Designing a minibinder for the UPF0235 protein FTW19_20665

The target is the UPF0235 protein FTW19_20665 from Acidobacteriota.

Target sequence: MRLQQSGEDCLLPVRLHPGARRNAITGEHDGALKIALTAPPVDGKANEALLRYLAEILGVSLNRIELKSGQTSRSKMVLITCIRAEEVAAKLTPATYT

Starting binder sequence: SDGYEEEYSKLKKELIKEANTKEAKEVIKALKAIDNFDTFLKFKAKVEKAKGKLSPKIVEILKKIIEIFDKIFDEEEEEQ

The predicted pose of the binder on its target:
Amino acid sequence: MRLQQSGEDCLLPVRLHPGARRNAITGEHDGALKIALTAPPVDGKANEALLRYLAEILGVSLNRIELKSGQTSRSKMVLITCIRAEEVAAKLTPATYT
Amino acid sequence: SDGYEEEYSKLKKELIKEANTKEAKEVIKALKAIDNFDTFLKFKAKVEKAKGKLSPKIVEILKKIIEIFDKIFDEEEEEQ
Repeated sequence: MRLQQSGEDCLLPVRLHPGARRNAITGEHDGALKIALTAPPVDGKANEALLRYLAEILGVSLNRIELKSGQTSRSKMVLITCIRAEEVAAKLTPATYT
Repeated sequence: SDGYEEEYSKLKKELIKEANTKEAKEVIKALKAIDNFDTFLKFKAKVEKAKGKLSPKIVEILKKIIEIFDKIFDEEEEEQ
């Protein structure tokens, strides 16, 4: 995934798959983090579920996560405030132990 | 996915405008509670239970809404 540090904040590109069987990070797509969510893509439900899911994984309050673009698109840009891109990468990358 | 939100929003507005009975308002409450496939199934069951107490116009709107959600939850992941 192609993270960008913007001052004190991190920009995270997401490819969202709504209406899925379970919430999961499913890989990467074209530099974006693939995220599956059970919420439907209507009434802002998938967008709300995305921000809550990321807040849970990153261990940050919901008010530190904002949808910057892609309100009606599967391709989204998410802003996480007051965090380093390295911390975001560590928490969102599936652990691989060799 | 882009077309679903606009069509759904139009149908939902029409449903709310037409709903003036307790049964219709309970169905709308169940619609707003859809968060996954299981709650969608619960919504469909509530529509079926209330069907005889709902106006034909409301039933028609609900059928169209159900078709949208059927498509949403039946779509598979795209491979690129």

Every structure and effect described here rests on computational prediction, not on measurement.

1. Problem: The starting binder is the first template, meaning the best design so far. What follows from mutating its Glu5 to Ala and Asp35 to Glu? Solution: Affinity is expected to stay about the same, and the template is kept. Glu5, in helix 1, hydrogen bonds to the backbone of target Asp43, whereas Ala5 only grazes target Pro41 and Val42. Binder loop residue 35 skims target Thr38, Ala39 and Pro40 with either side chain. The lost hydrogen bond appears dispensable.

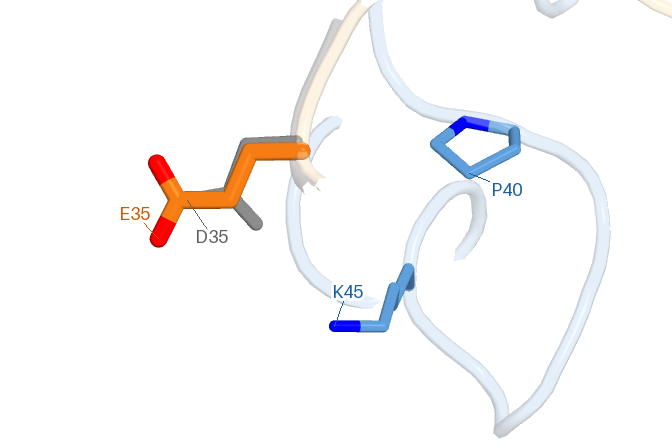
Asp35 to Glu, with the old side chain in gray, the new one in orange, and target Pro40 and Lys45 in blue. The close-ups each come from a single predicted structure, whose polar contacts are dashed; the discussion ignores those that don't recur across predictions.

2. Problem: How does the binder fare with Glu5 to Phe and Gln80 to Leu? Solution: This design is expected to reduce affinity. Phe5 trades the hydrogen bond for packing against target Val42 and Thr72, while the binder's last residue loses a faint contact with target His29. These contacts do not clearly explain the decline, and either mutation could be responsible.

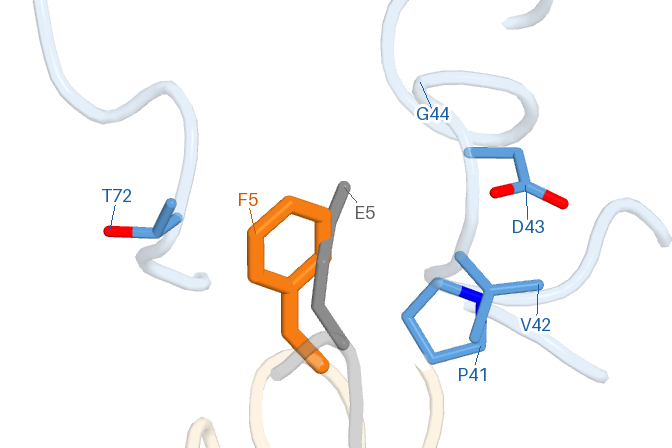
Glu5 to Phe, with target Pro41, Val42, Asp43 and Thr72.

3. Problem: What is the effect of Asp35 to Phe with Phe73 to Trp? Solution: A large reduction in affinity is expected. In the template, Phe73 of helix 4 rests on target Gly19 and Pro40, and Asp35 lies at the edge of that same proline. The mutant cannot be placed on the target with confidence, so its contacts are unknown. Two enlarged side chains may crowd this patch.

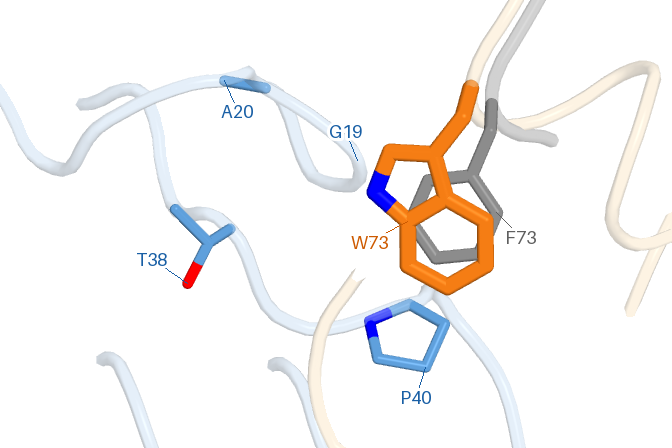
Phe73 to Trp, with target Gly19, Ala20, Thr38 and Pro40.

4. Problem: What happens with Lys32 to Glu and Glu76 to Ala? Solution: The pair is expected to enhance affinity, and this design becomes the template. Binder residue 32, in helix 2, still hydrogen bonds through its backbone to target Lys45, and a negative charge plausibly suits that neighbor better. In helix 4, Ala76 settles against target Gly19, where Glu76 made no lasting contact. Binder Glu79 also gains a salt bridge to target Arg74. The two mutations' contributions cannot be separated.

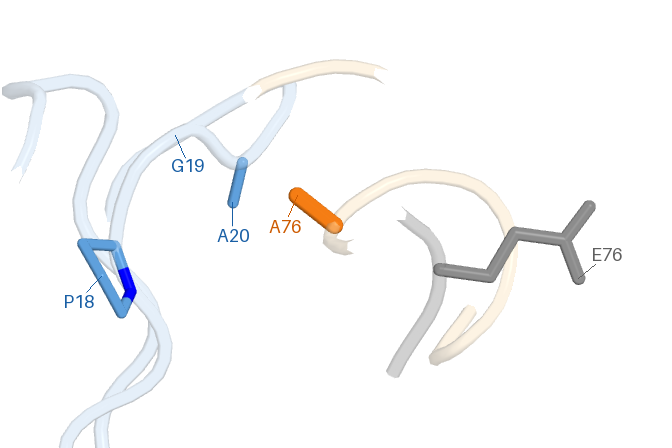
Glu76 to Ala, with target Pro18, Gly19 and Ala20.

5. Problem: How does this template respond to Asp35 to Glu and Phe73 to Trp? Solution: Predicted affinity falls sharply. The template's Asp35 backbone hydrogen bonds to target Thr38 and its Phe73 lies against target Gly19, but the mutant has no reliable bound arrangement. Glu35 was tolerated in design 1, on the earlier template, while Trp73 also appears in design 3. The bulky tryptophan is therefore the likelier cause.

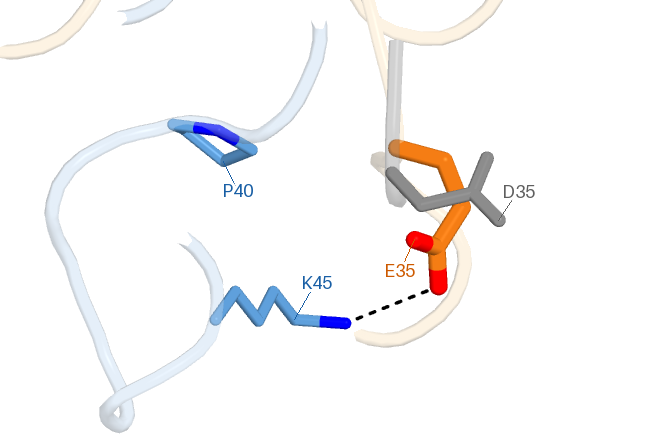
Asp35 to Glu, with target Pro40 and Lys45.

6. Problem: What do Glu5 to Ala and Glu77 to Asp do together? Solution: They are expected to leave affinity essentially unchanged, so neither is adopted here. Ala5 gives up packing on target Val42 and the hydrogen bond to the target's Asp43 backbone, but also removes a negative charge near that aspartate, so loss and relief may cancel. In helix 4, the shorter Asp77 preserves the salt bridge to target Arg21. Binder Asp2 loses its bridge to target Arg74.

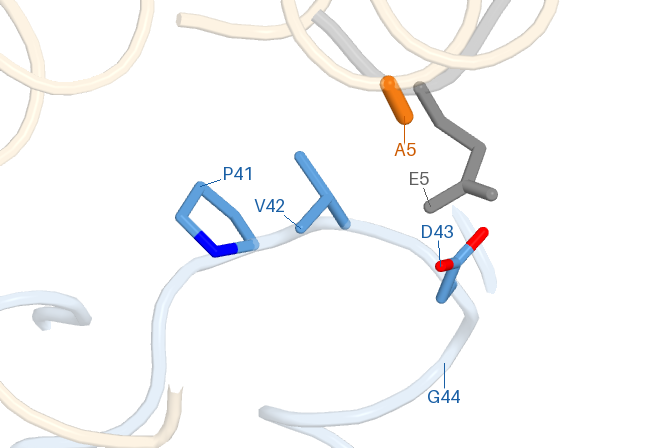
Glu5 to Ala, with target Pro41, Val42, Asp43 and Gly44.

7. Problem: What comes of Ala76 to Phe and Glu79 to Met, both in helix 4? Solution: Affinity is expected to drop. Phe76 reaches beyond target Gly19 to His17, Ala20 and Ala36. Met79, however, forfeits the glutamate's hydrogen bond to target His17 and salt bridge to target Arg74. The lost polar contacts may outweigh the wider packing, or the ring itself may fit poorly.

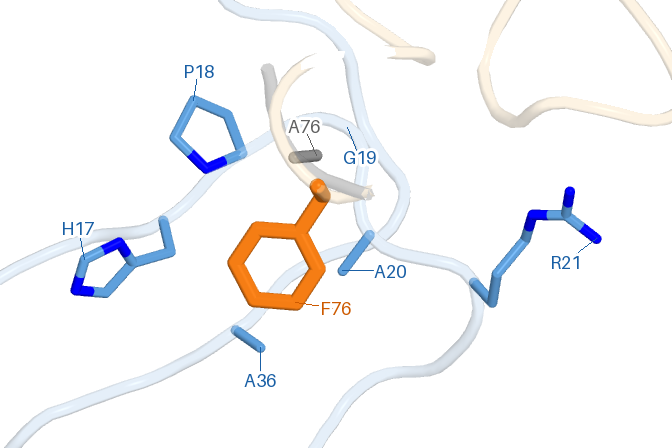
Ala76 to Phe, with target His17, Gly19, Ala20 and Ala36.

8. Problem: What if the binder loop takes Ile34 to Leu and Asp35 to His? Solution: These mutations are expected to reduce affinity. Leu34 keeps the backbone hydrogen bond to target Lys45, but His35 loses the one to target Thr38 and only brushes the surface. Binder Ile72 also comes away from target Pro40. The new side chains may shift how the loop and helix 4 sit.

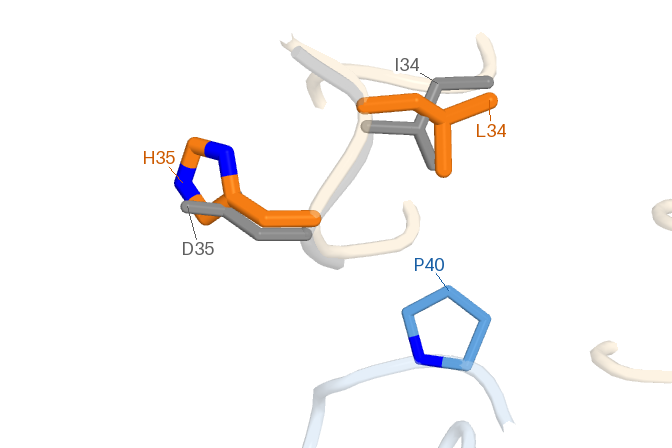
Asp35 to His and Ile34 to Leu, with target Pro40.

9. Problem: How do Ser1 to Arg and Phe73 to Ser affect binding? Solution: The prediction is a steep loss of affinity. Binder residue 1 makes only glancing contact before and after. Ser73 scarcely reaches target Gly19, which the phenylalanine covered, and binder Ile72 loses its packing on target Pro40. Glycine leaves backbone exposed for a flat ring to lie on, so removing the ring is the more plausible cause.

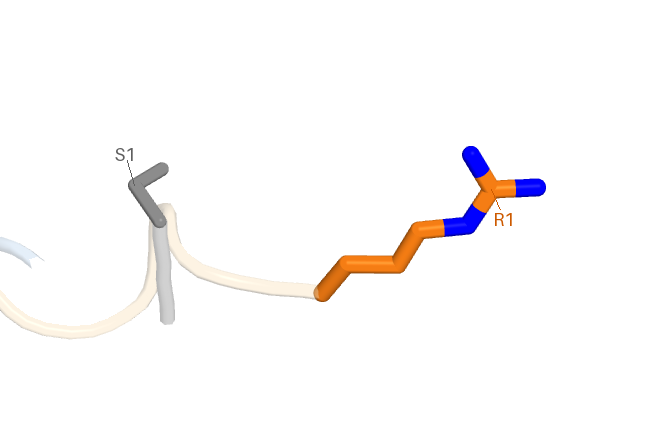
Ser1 to Arg, with the old binder laid onto the new pose and no target residue near enough to draw.

10. Problem: What results from Asp2 to Gln with Ile34 to Tyr? Solution: This design is expected to reduce affinity greatly. Asp2, in the binder's opening loop, packs against target Pro41, shares a backbone hydrogen bond with target Thr72 and pairs with target Arg74. Gln2 keeps none of this. Tyr34 retains the bond to target Lys45 and now presses on target Pro40, while binder Phe69 loses that proline, which suggests displacement.

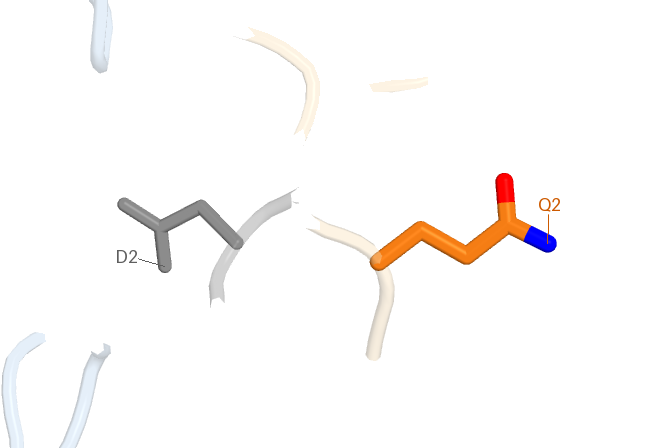
Asp2 to Gln, with the old binder superimposed on the new pose and no target residue close enough to show.

11. Problem: How does the template fare with Asp2 to Tyr and Glu77 to Trp? Solution: Lower affinity is expected. Tyr2 lies against target Pro41 and Thr72 through Arg74. Trp77 covers target Ala20 and Arg21 and hydrogen bonds to the target's Gly19 backbone. Both acids' salt bridges disappear, as does the packing of binder Ile72 on target Pro40. The added aromatic contact apparently does not repay these losses.

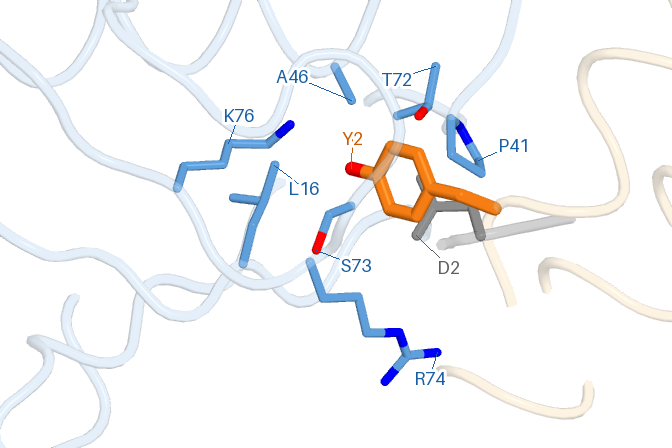
Asp2 to Tyr, with target Pro41, Thr72, Ser73 and Arg74.

12. Problem: What happens when Ile34 to Tyr accompanies Glu77 to Gln? Solution: Affinity is expected to fall a long way. Tyr34 again moves onto target Pro40, and this time binder Ile72 loses contact with it. Neutral Gln77 cannot form the salt bridge to target Arg21, and binder Glu5 loses its hydrogen bond to target Asp43. Together with design 10, this suggests that Tyr34 competes with helix 4 for the proline, although it is never tested alone.

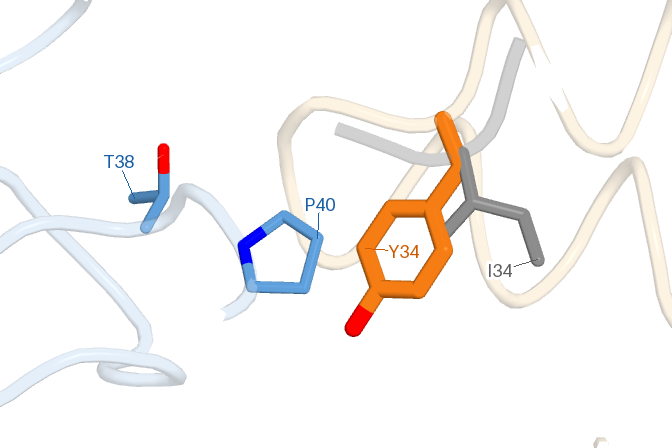
Ile34 to Tyr, with target Thr38 and Pro40.

13. Problem: What is the effect of Glu32 to Lys with Phe73 to Tyr? Solution: The combination is expected to reduce affinity. Lys32 keeps the backbone bond to target Lys45 but restores a positive charge in its vicinity. Tyr73 stays on target Gly19 and adds a hydrogen bond to the target's Thr38 backbone. No lost contact explains the result, though charge repulsion or the cost of burying a hydroxyl might.

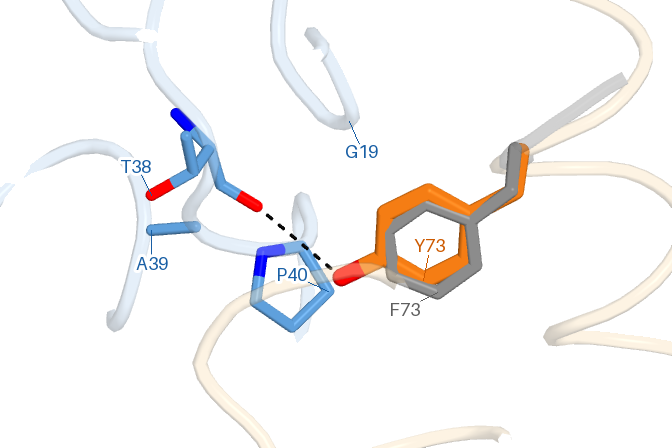
Phe73 to Tyr, with target Gly19, Thr38, Ala39 and Pro40.

14. Problem: What follows from Tyr8 to Ala and Ile72 to Ala? Solution: Expected affinity is far lower. In the template, Tyr8 of helix 1 packs against target Val42 and Asp43 and hydrogen bonds to the latter, while Ile72 of helix 4 covers target Pro40 and Pro41. The mutant's position on the target is uncertain. Alanines are probably too short to fill these sites, though the share of each is unknown.

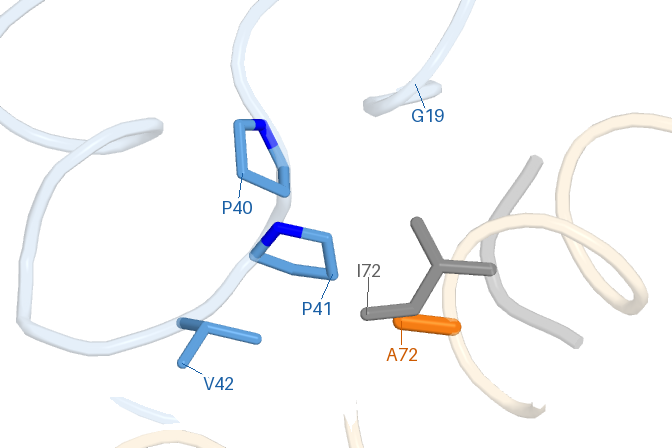
Ile72 to Ala, with target Gly19, Pro40, Pro41 and Val42.

15. Problem: What do Glu5 to Ala and Tyr8 to His do in helix 1? Solution: They are expected to enhance affinity, and both pass into the template. His8 keeps the packing on target Val42 and the hydrogen bond to target Asp43 with a smaller ring. Ala5 sheds the glutamate's contacts along with its like charge beside that aspartate. Since designs 1 and 6 carry Ala5 without a gain, His8 or the combination probably makes the difference.

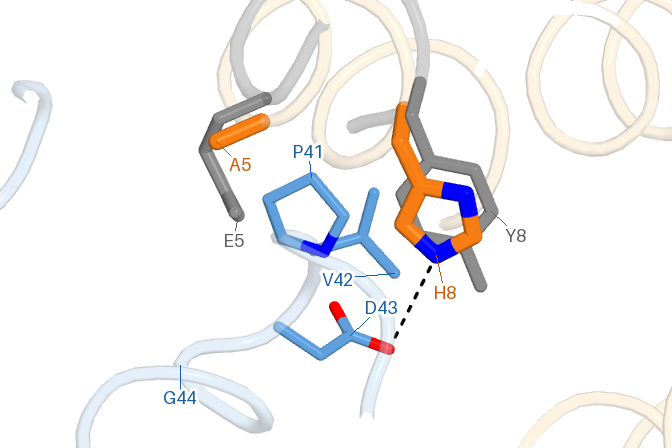
Glu5 to Ala and Tyr8 to His, with target Pro41, Val42, Asp43 and Gly44.

16. Problem: How does this template respond to Phe37 to Arg and Glu77 to Asp? Solution: Enhanced affinity is expected, and both mutations are kept. Phe37, in helix 3, has no stable target contact, whereas Arg37 hydrogen bonds to the backbone of target Gly19 and lies along target Arg21. Binder Asp77 retains the salt bridge to Arg21, perhaps easing repulsion between the arginines. Binder Asn36 gains packing on target Thr38 as binder Asp35 loses its hydrogen bond there. Arg37 seems the likelier contributor, since design 6 includes Asp77 without benefit.

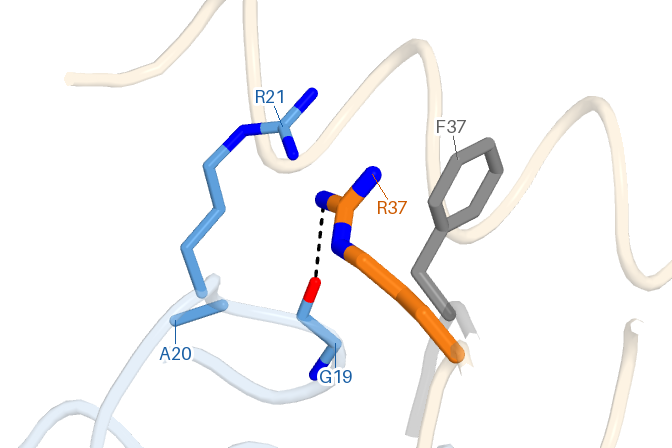
Phe37 to Arg, with target Gly19, Ala20 and Arg21.

Design 16 is the best overall, with a confidently predicted interface and much higher expected affinity than the starting binder. It carries Glu5 to Ala, Tyr8 to His, Lys32 to Glu, Phe37 to Arg, Glu76 to Ala and Glu77 to Asp.

Final binder sequence: SDGYAEEHSKLKKELIKEANTKEAKEVIKALEAIDNRDTFLKFKAKVEKAKGKLSPKIVEILKKIIEIFDKIFDEADEEQ

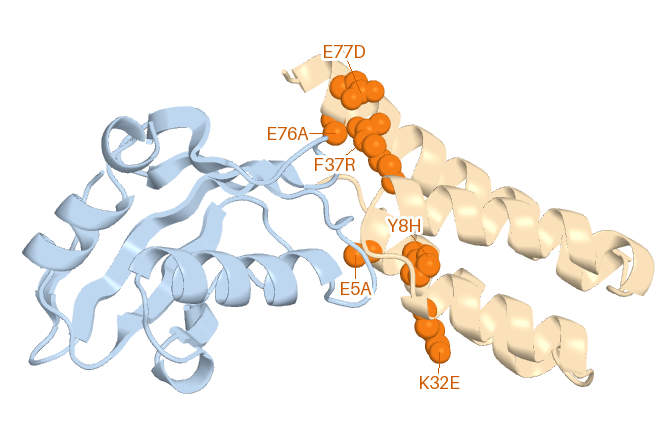
The final complex, with the target in pale blue, the binder in pale orange and side chains that differ from the start as orange spheres.

Against this target, the predictions favor a nonpolar face on binder helix 4, with Phe69 and Ile72 over the target's Pro40 to Val42 stretch, and Phe73 and a small Ala76 against target Gly19. Around that face they favor acids at binder positions 77 and 79 for target Arg21 and Arg74, Glu32 near target Lys45, and a long hydrogen bond donor, Arg37, reaching the target's Gly19 backbone. Target Asp43 is best served by a hydrogen bond from binder His8 and a salt bridge from binder Lys12, with a small neutral residue at position 5.

Because the mutations come in pairs, lessons about single positions remain inferences. The predictions disfavor designs that replace binder Phe73, even with another aromatic, trim positions 8 and 72 together to alanine, or put tyrosine at position 34. They also disfavor those that swap salt-bridging acids for uncharged side chains, even when the replacements touch more of the target.